The antibody in this design run covers a mixed surface on its target, an HMA domain-containing protein from Pseudomonadota. Part of that surface is helical, with acidic, basic and amide side chains set among greasy ones. Part is a strand whose exposed backbone can pair with a binder loop. The rest is loops, rich in methionine and other nonpolar residues. A good binder therefore has to satisfy charge, backbone and grease at once.

The structures and the binding outcomes here are all computed, not measured, and any of them may be mistaken. Whether any of these antibodies really binds is unknown.

Target sequence: MPTTTLVITGMQSDDCLRTVMNAIQDLPCIGYVDVSMTTGEATIEHTPMVSEGDIRAAIEGAGFPTK

Starting antibody, heavy then light variable domain: VH: QVQLVQSGAEVKKPGSSVKVSCKASGGSVSDRNIGWVRQAPGQGLEWVGSVFAFFDKINYARKFQGRVTITADKSSNIAYMELTSLRFEDTAVYYCAREQRFRVSDSSGGGSYIIDVWGQGTTVTVSS VL: QSALTQPPSASGSPGQSVTISCTGTYNDIGDYDHVSWYQQHAGKVPKLMIFEVSLRPSGVPDRFSGSKSGNTASLTVSGLQAEDEADYYCSSTNDNTDRIVFGGGTKLTVL

Co-folded model of the target and the binder:
């Protein structure tokens, strides 16, 4: 099972979390999304059809830098 | 965007079986959980089960265990739900559904499944 | 052990707020933030309105809001409009078995 782990920065409210979750939800081929508001750590289970770059682009396109 | 298109209405006799198909476009049936939800006339939603074919993961509601088989065929991009030993109370609209699992790590538990795409529904009528 | 209880009906006038409840046990709702809400207009397929207690999918207006207190989740529809007339279902997920449970549904009437 391909899994991407990354850190999302700049999330400071439930509205930010909602925006990030919606951005990830709109990607194809996502099996599981786990996001921590406390640490910014995200774990995304997905298929090989979606890359880490696709996931980062979706989150950064929503306004949140990733590490 | 993913769309789910289901097979047409079925009229079946008690004791027989029905196999409902659900064809995906804009995505693969194997890349996400494909679930089935039914709704009897005038009643609420009832989850039947799901399959995540990429991970070979299958779950059925206890009520349907032993009578239901849920599969997905990657080559045709069609998911199926087969329900056997049909009874009059199995009369319902059967929806296929794309399920997504989410978790906020700060919450309790392992996450939730939500349904973000629904098929149009297939009416199954069990009648003598 | 789990059953999600909703009132069978609710009503309000245009512009008002209506709250629909969804009550379970601590194993269904109290310990978990896994509540979702679905809207179903007559003759239509359901639509996800709220997930993870309070999060809205893209395209759902912010006059739909969700909350939880103890074993009860709530969907609030503010600024009630005629098109909000529909059936509303809560759902929960058992995270150990991955099984989904729906509430019995609430018919919302706009007066």
């Amino acid at each position: 099972m391909p899994t991407t782990t990354l850190v999302i920065t700049g999330m400071q409210s439930d509205d930010c979390l909602r925006t990030v979750m919606n951005a990830i939800q709109d990607l194809p081929c996502i099996g599981y999304v786990d996001v921590s508001m406390t640490t910014g750590e995200a774990t995304i289970e997905h298929t090989p059809m979606v890359s880490e770059g696709d996931i980062r682009a979706a989150i950064e396109g929503a306004g949140f830098p990733t590490k | 965007q993913v769309q789910l298109v289901q097979s047409g209405a079925e009229v079946k006799k008690p004791g027989s079986s029905v196999k409902v198909s659900c064809k995906a476009s804009g995505g693969s049936v194997s890349d996400r959980n494909i679930g089935w939800v039914r709704q009897a006339p005038g009643q609420g939603l009832e989850w039947v089960g799901s399959v995540f074919a990429f991970f070979d993961k299958i779950n059925y509601a206890r009520k349907f265990q032993g009578r239901v088989t849920i599969t997905a065929d990657k080559s045709s991009n069609i998911a199926y739900m087969e329900l056997t030993s049909l009874r009059f109370e199995d009369t319902a609209v059967y929806y296929c559904a794309r399920e997504q699992r989410f978790r906020v790590s700060d919450s309790s538990g392992g996450g939730s499944y939500i349904i973000d795409v629904w098929g149009q529904g297939t009416t199954v009528t069990v009648s003598s | 052990q789990s059953a999600l209880t909703q009132p069978p009906s609710a009503s309000g006038s245009p512009g008002q707020s209506v709250t629909i409840s969804c009550t379970g046990t601590y194993n269904d709702i109290g310990d978990y933030d896994h509540v979702s809400w679905y809207q179903q207009h007559a003759g239509k397929v359901p639509k996800l309105m709220i997930f993870e207690v309070s999060l809205r999918p893209s395209g759902v207006p912010d006059r739909f809001s969700g909350s939880k207190s103890g074993n009860t989740a709530s969907l609030t529809v503010s600024g009630l409009q005629a098109e909000d007339e529909a059936d509303y279902y809560c759902s929960s997920t058992n995270d150990n078995t991955d099984r989904i449970v729906f509430g019995g549904g609430t018919k919302l009437t706009v007066l």

Residues are numbered sequentially along each chain, not by an antibody scheme. Each candidate is compared with the parent sequence, meaning the best design so far.

### Candidate 1: heavy-chain S107R + G111P

Problem: Both substitutions fall in CDR-H3. The starting antibody has no reliable modelled placement on the target, so what Ser107 and Gly111 touch can't be said. Is the pair tolerated without loss of predicted affinity?

Solution: Yes, and predicted affinity improves by a large margin, so this becomes the parent sequence. Heavy-chain Pro111 now packs on target Tyr32, while Arg107 has no steady contact. Proline is more rigid than glycine and may steady the loop, but the two changes came together and neither can be credited alone.

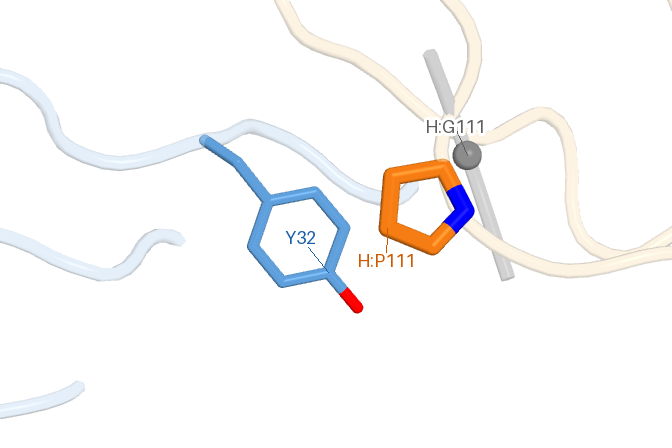
Heavy-chain G111P beside target Tyr32, with the old side chain gray, the new one orange and the target's residues blue. Here and below, any dashes link polar atoms that lie close in one sampled model; the text follows the consensus of the predictions, so the two can differ.

### Candidate 2: heavy-chain R103S

Problem: Arg103, in CDR-H3, packs on target Tyr32 and Asp34 and forms a salt bridge with Asp34. Its backbone also pairs with Val33 and Val35. Which is predicted to bind more tightly, the R103S variant or the parent?

Solution: The R103S variant, by a clear margin, and it is carried forward. The backbone pairing survives. Ser103 gives up the salt bridge but hydrogen-bonds to Tyr32 and Asp34. Serine's small polar side chain evidently suits this spot in the model, though the contacts alone don't explain why it should beat a salt bridge.

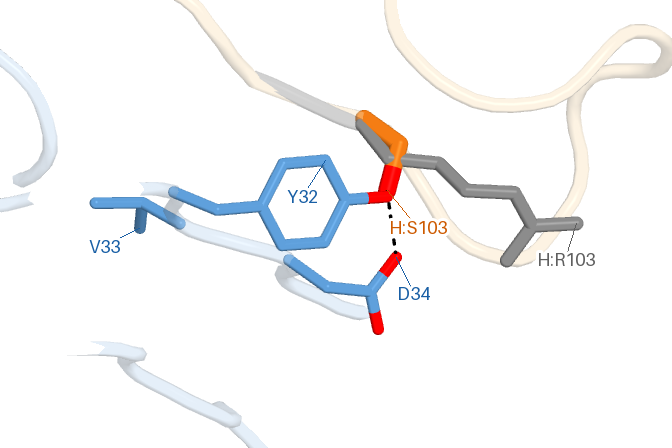
Heavy-chain R103S facing target Tyr32, Val33 and Asp34.

### Candidate 3: heavy-chain F55W

Problem: Phe55, in CDR-H2, packs on target Met1, Cys29, Gly31 and Thr47. Tryptophan is also aromatic, but larger. Is predicted binding gained or reduced with F55W?

Solution: Reduced, and heavily; the parent stays. Trp55 keeps Met1 and Thr47 but loses Cys29 and Gly31, and nearby Phe52 no longer packs on Ile30. A likely reason is size: the bulkier ring system may not fit where phenylalanine does.

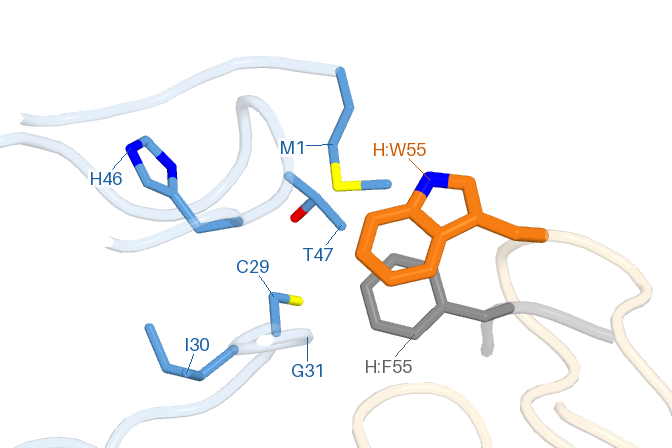
Heavy-chain F55W among target Met1, Cys29, Ile30, Gly31, His46 and Thr47.

### Candidate 4: heavy-chain F102D + I114F, light-chain L55F

Problem: In CDR-H3, Phe102 packs on target Met21 and Ile114 on Arg18. In CDR-L2, light-chain Leu55 packs on Asp14. If all three substitutions went in, would the modelled complex be more or less stable?

Solution: Much less stable, by prediction, and the parent stays. No reliable placement remains, so there are no new contacts to read. Putting a charged aspartate against nonpolar Met21 is a plausible weakness, but the three changes can't be separated.

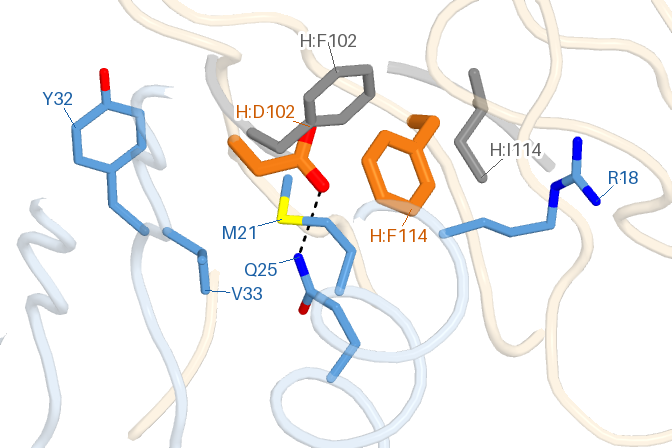
Heavy-chain F102D and I114F near target Arg18, Met21, Gln25, Tyr32 and Val33.

### Candidate 5: heavy-chain R32E

Problem: Arg32, in CDR-H1, hydrogen-bonds through its side chain to the backbone of target Asp26. R32E reverses its charge. Does that make the binder stickier to the target, as modelled?

Solution: No, it is predicted to be far less sticky, and the parent stays. Glu32 reaches the backbone of Cys29 instead. Meanwhile heavy-chain Arg98 loses its salt bridge with Asp26, and Asp31 loses its backbone pairing with Cys29. Those losses probably outweigh the new contacts around Ser36.

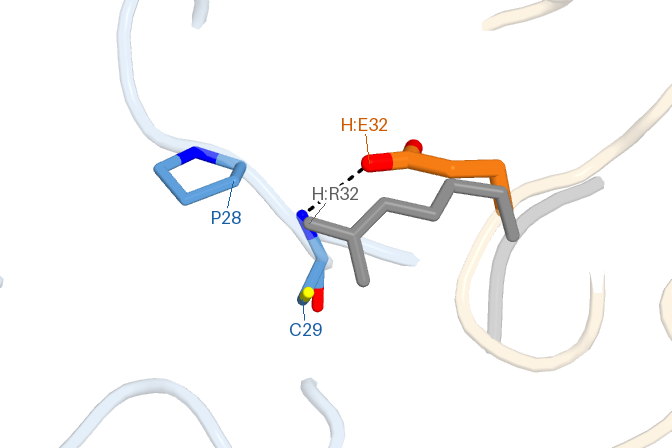
Heavy-chain R32E near target Pro28 and Cys29, with the old binder laid onto the new pose.

### Candidate 6: heavy-chain I115L

Problem: Ile115 lies in CDR-H3 but makes no steady contact with the target. Leucine has the same atoms in a different branching pattern. Does I115L reduce predicted binding?

Solution: Yes, it clearly does, and the parent stays. Leu115 makes no steady contact either, so the interface offers no explanation. An effect on the loop's own packing is possible, but that is a guess.

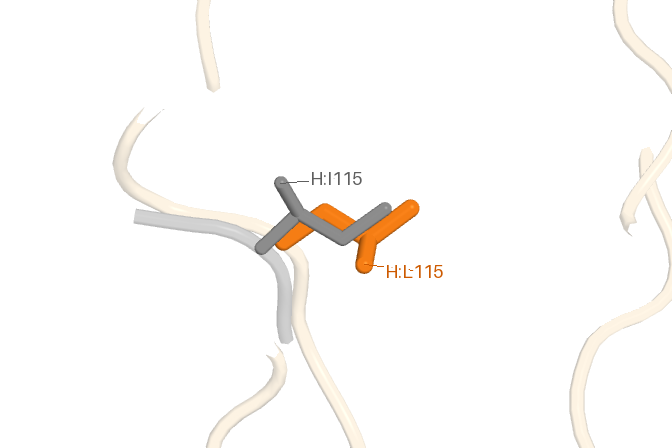
Heavy-chain I115L, with no target residue close enough to be drawn.

### Candidate 7: heavy-chain Q100R + F102Y

Problem: Two CDR-H3 residues change. Gln100 hydrogen-bonds to target Arg18 and Asn22 and packs on Gln25, while Phe102 packs on Met21. Is the pair tolerated without loss of predicted affinity?

Solution: No, a large loss is predicted, and the parent stays. This is surprising, because Arg100 gains a salt bridge with Asp26 and Tyr102 still packs on Met21. Elsewhere, Arg98 loses its bond to the backbone of Gln25 and Ile114 its packing on Arg18. The contacts don't settle the matter.

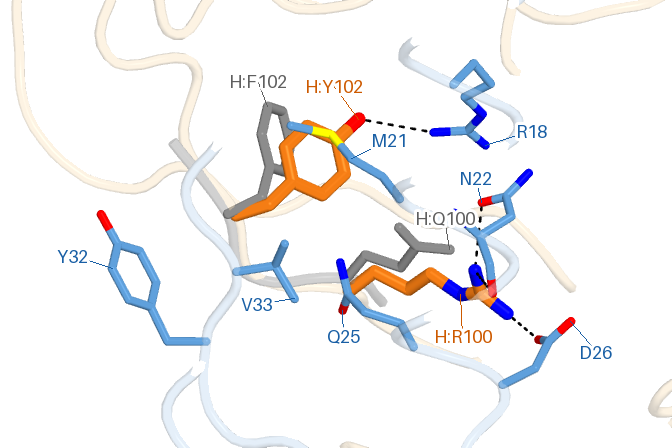
Heavy-chain Q100R and F102Y near target Arg18, Met21, Asn22, Gln25, Asp26, Tyr32 and Val33.

### Candidate 8: heavy-chain R32E + I115L

Problem: Two substitutions already seen singly are now combined. Arg32 bonds to the backbone of target Asp26; Ile115 touches nothing steadily. Which is predicted to bind more tightly, this variant or the parent?

Solution: The parent does, by a clear margin, and it stays. Neither Glu32 nor Leu115 has a steady target contact here. Heavy-chain Phe54 also loses its packing on Cys29 and Met49, a nonpolar loss that fits the weaker prediction.

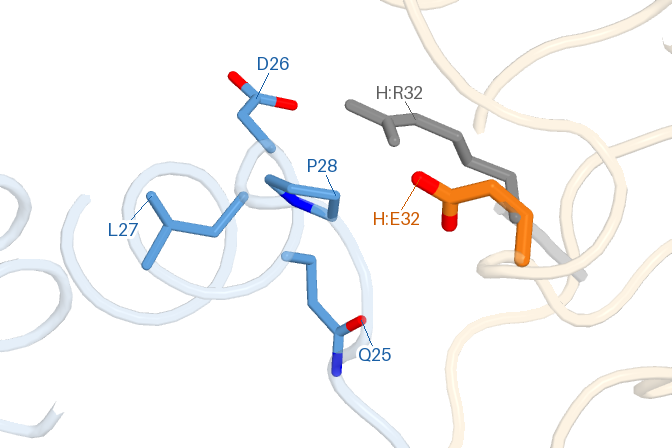
Heavy-chain R32E near target Gln25, Asp26, Leu27 and Pro28.

### Candidate 9: heavy-chain D31R + S103R, light-chain L55N

Problem: Asp31, in CDR-H1, packs on target Pro28 and Cys29 and pairs with Cys29 through its backbone. Ser103 bonds to Tyr32 and Asp34, and light-chain Leu55 packs on Asp14. Is predicted binding gained or reduced with all three changes?

Solution: Sharply reduced, and the parent stays. The whole pose shifts. Arg31 loses Cys29, and Arg103 keeps only one of its two backbone pairings, the one with Val35. Asn55 does gain a hydrogen bond to Asp14. With three changes and a moved pose, no single culprit can be named.

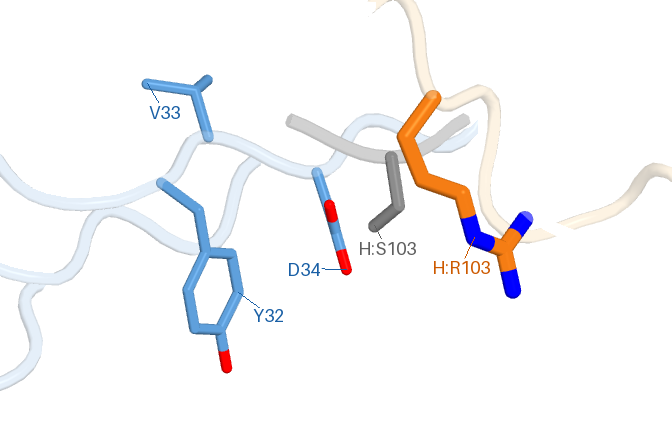
Heavy-chain S103R near target Tyr32, Val33 and Asp34.

### Candidate 10: heavy-chain R32E + F102Y

Problem: Arg32 bonds to the backbone of target Asp26, and Phe102 packs on Met21. Each substitution has appeared before, but not together. Would the modelled complex be more or less stable with both?

Solution: More stable, by a clear predicted margin, and this becomes the parent sequence. Glu32 only grazes Gln25 and Leu27. Tyr102 keeps the packing on Met21, as its retained aromatic ring would allow. Arg101 gains a backbone pairing with Val33. R32E alone was predicted to be harmful, so the benefit belongs to the combination.

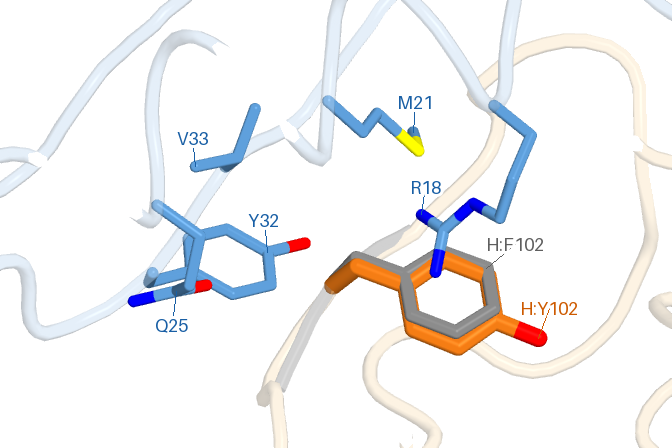
Heavy-chain F102Y near target Arg18, Met21, Gln25, Tyr32 and Val33.

### Candidate 11: heavy-chain D106Y + light-chain S54G

Problem: Asp106, in CDR-H3, packs on target Ser36 and Met37 and hydrogen-bonds to Thr38 and to the backbones of Met37 and Thr38. Light-chain Ser54 makes only slight contact with Asp14. Does the pair make the binder stickier, as modelled?

Solution: No, far less sticky, and the parent stays. The model no longer gives a trustworthy placement. Tyrosine is bulkier and lacks aspartate's charge, so it may not replace that bonding, though S54G could also contribute.

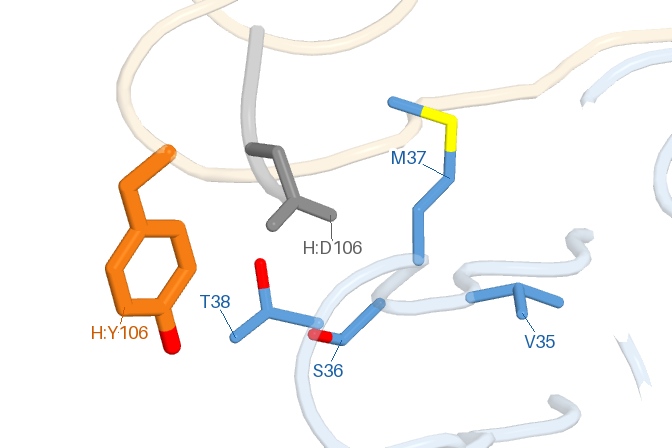
Heavy-chain D106Y near target Val35, Ser36, Met37 and Thr38, with the variant laid onto the earlier design's pose.

### Candidate 12: light-chain L55S

Problem: Leu55, in CDR-L2, packs on target Asp14 and Met37. Serine is smaller and polar. Does L55S reduce predicted binding to the target?

Solution: Yes, by a large amount, and the parent stays. Ser55 has no steady contact, and heavy-chain Phe54 and Phe55 both lose their packing on Cys29. A new salt bridge between heavy-chain Arg107 and Asp14 doesn't make up for it. Serine is probably too small and polar to replace leucine's packing.

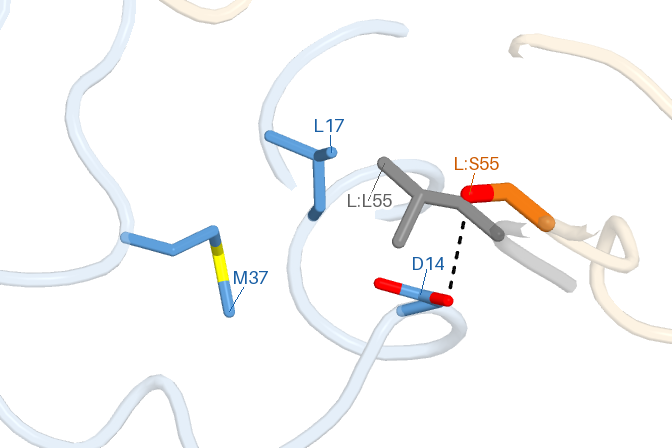
Light-chain L55S near target Asp14, Leu17 and Met37.

### Candidate 13: heavy-chain D31Q + light-chain S58Y

Problem: Asp31 packs on target Pro28 and Cys29 and pairs with Cys29 through its backbone. Light-chain Ser58, in CDR-L2, only brushes Asp15 and Thr19. Are both substitutions tolerated without loss of predicted affinity?

Solution: Yes, tolerated, with predicted affinity about unchanged; the parent stays. The pose shifts. Gln31 packs on Cys29, Thr47 and Met49 and bonds to Thr47, while Tyr58 packs on Asn22. Heavy-chain Phe54 and Phe55 lose contacts with Cys29, so gains and losses may roughly cancel.

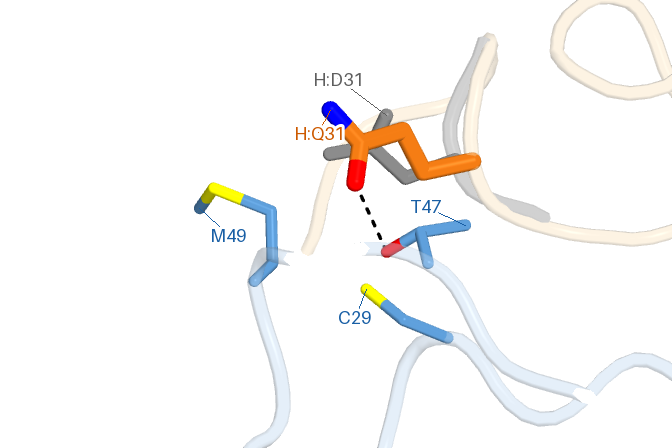
Heavy-chain D31Q near target Cys29, Thr47 and Met49, with the old binder laid onto the new pose.

### Candidate 14: heavy-chain Q100R + S103R + D116E

Problem: Gln100 bonds to target Arg18 and Asn22, Ser103 bonds to Tyr32 and Asp34, and Asp116 barely reaches Asn22. All three lie in CDR-H3. Which is predicted to bind more tightly, this variant or the parent?

Solution: The variant, by a clear margin, and it becomes the parent sequence. The pose shifts. Arg100 now bonds to the backbones of Gln25, Leu27 and Ile30, and Arg103 packs on Tyr32 and Asp34 with both backbone pairings intact. Glu116 has no steady contact. Arginine's long side chain may help at 100, but the three changes aren't separated.

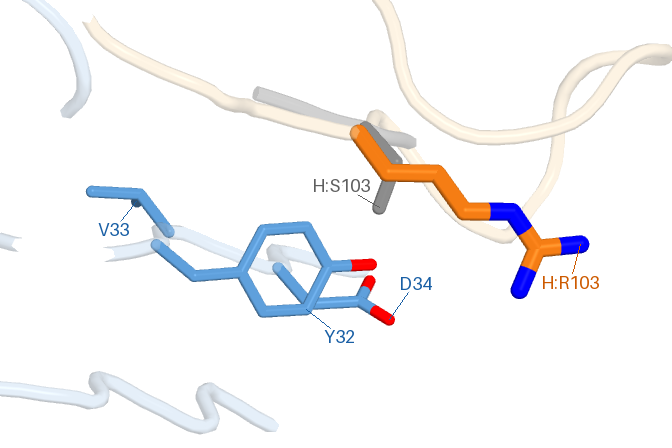
Heavy-chain S103R near target Tyr32, Val33 and Asp34.

### Candidate 15: heavy-chain D31Y + D106M

Problem: In this pose Asp31 packs on target Cys29, Thr47 and Met49 and bonds to Thr47. Asp106 bonds to Ser36 and the backbone of Met37. Is predicted binding gained or reduced with both replaced?

Solution: Reduced by a large margin, and the parent stays. Tyr31 keeps the packing but loses the bond to Thr47, and Met106 barely reaches Thr38. Methionine can't replace aspartate's charged, hydrogen-bonding side chain, which probably matters, though the two changes came as a pair.

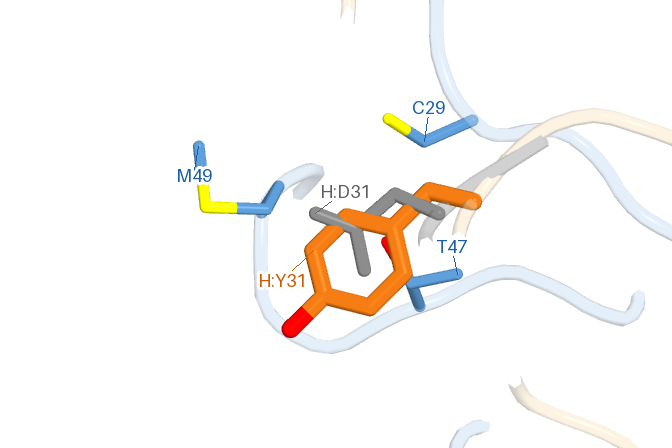
Heavy-chain D31Y near target Cys29, Thr47 and Met49.

### What this target wants from a binder

The best design overall is the parent left standing, the one that gained Q100R + S103R + D116E. Its predicted binding is far better than the starting antibody's.

Final antibody, heavy then light variable domain: VH: QVQLVQSGAEVKKPGSSVKVSCKASGGSVSDENIGWVRQAPGQGLEWVGSVFAFFDKINYARKFQGRVTITADKSSNIAYMELTSLRFEDTAVYYCARERRYRVSDRSGGPSYIIEVWGQGTTVTVSS VL: QSALTQPPSASGSPGQSVTISCTGTYNDIGDYDHVSWYQQHAGKVPKLMIFEVSLRPSGVPDRFSGSKSGNTASLTVSGLQAEDEADYYCSSTNDNTDRIVFGGGTKLTVL

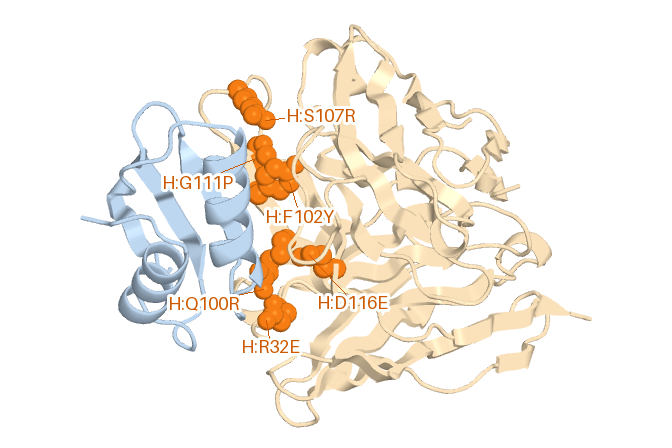
The whole final complex, target pale blue and binder pale orange, with side chains that differ from the start shown as orange spheres.

The predictions favor a CDR-H3 that runs along the target strand, with Arg101, Arg103 and Ser105 pairing with the backbones of Val33 and Val35. Position 103 accepts serine or arginine depending on its neighbors. Position 102 wants an aromatic ring against Met21. At 106, aspartate serves Ser36 and Met37; both replacements came with large predicted losses, though each had a companion.

In CDR-H2, Phe52, Phe54 and Phe55 cover the nonpolar loops, and the larger tryptophan at 55 is disfavored. In CDR-H1, residue 31 does well with a side chain that can bond to Thr47, while arginine and tyrosine appeared only in losing combinations. On the light chain, Leu55 should stay nonpolar: serine alone was costly, and phenylalanine and asparagine fared badly in company.

The main caution is context. R32E was harmful alone yet part of a gain beside F102Y, and Q100R fell on both sides. Even I115L, far from any target contact, was predicted to hurt. Substitutions here are best judged in the background where they will be used.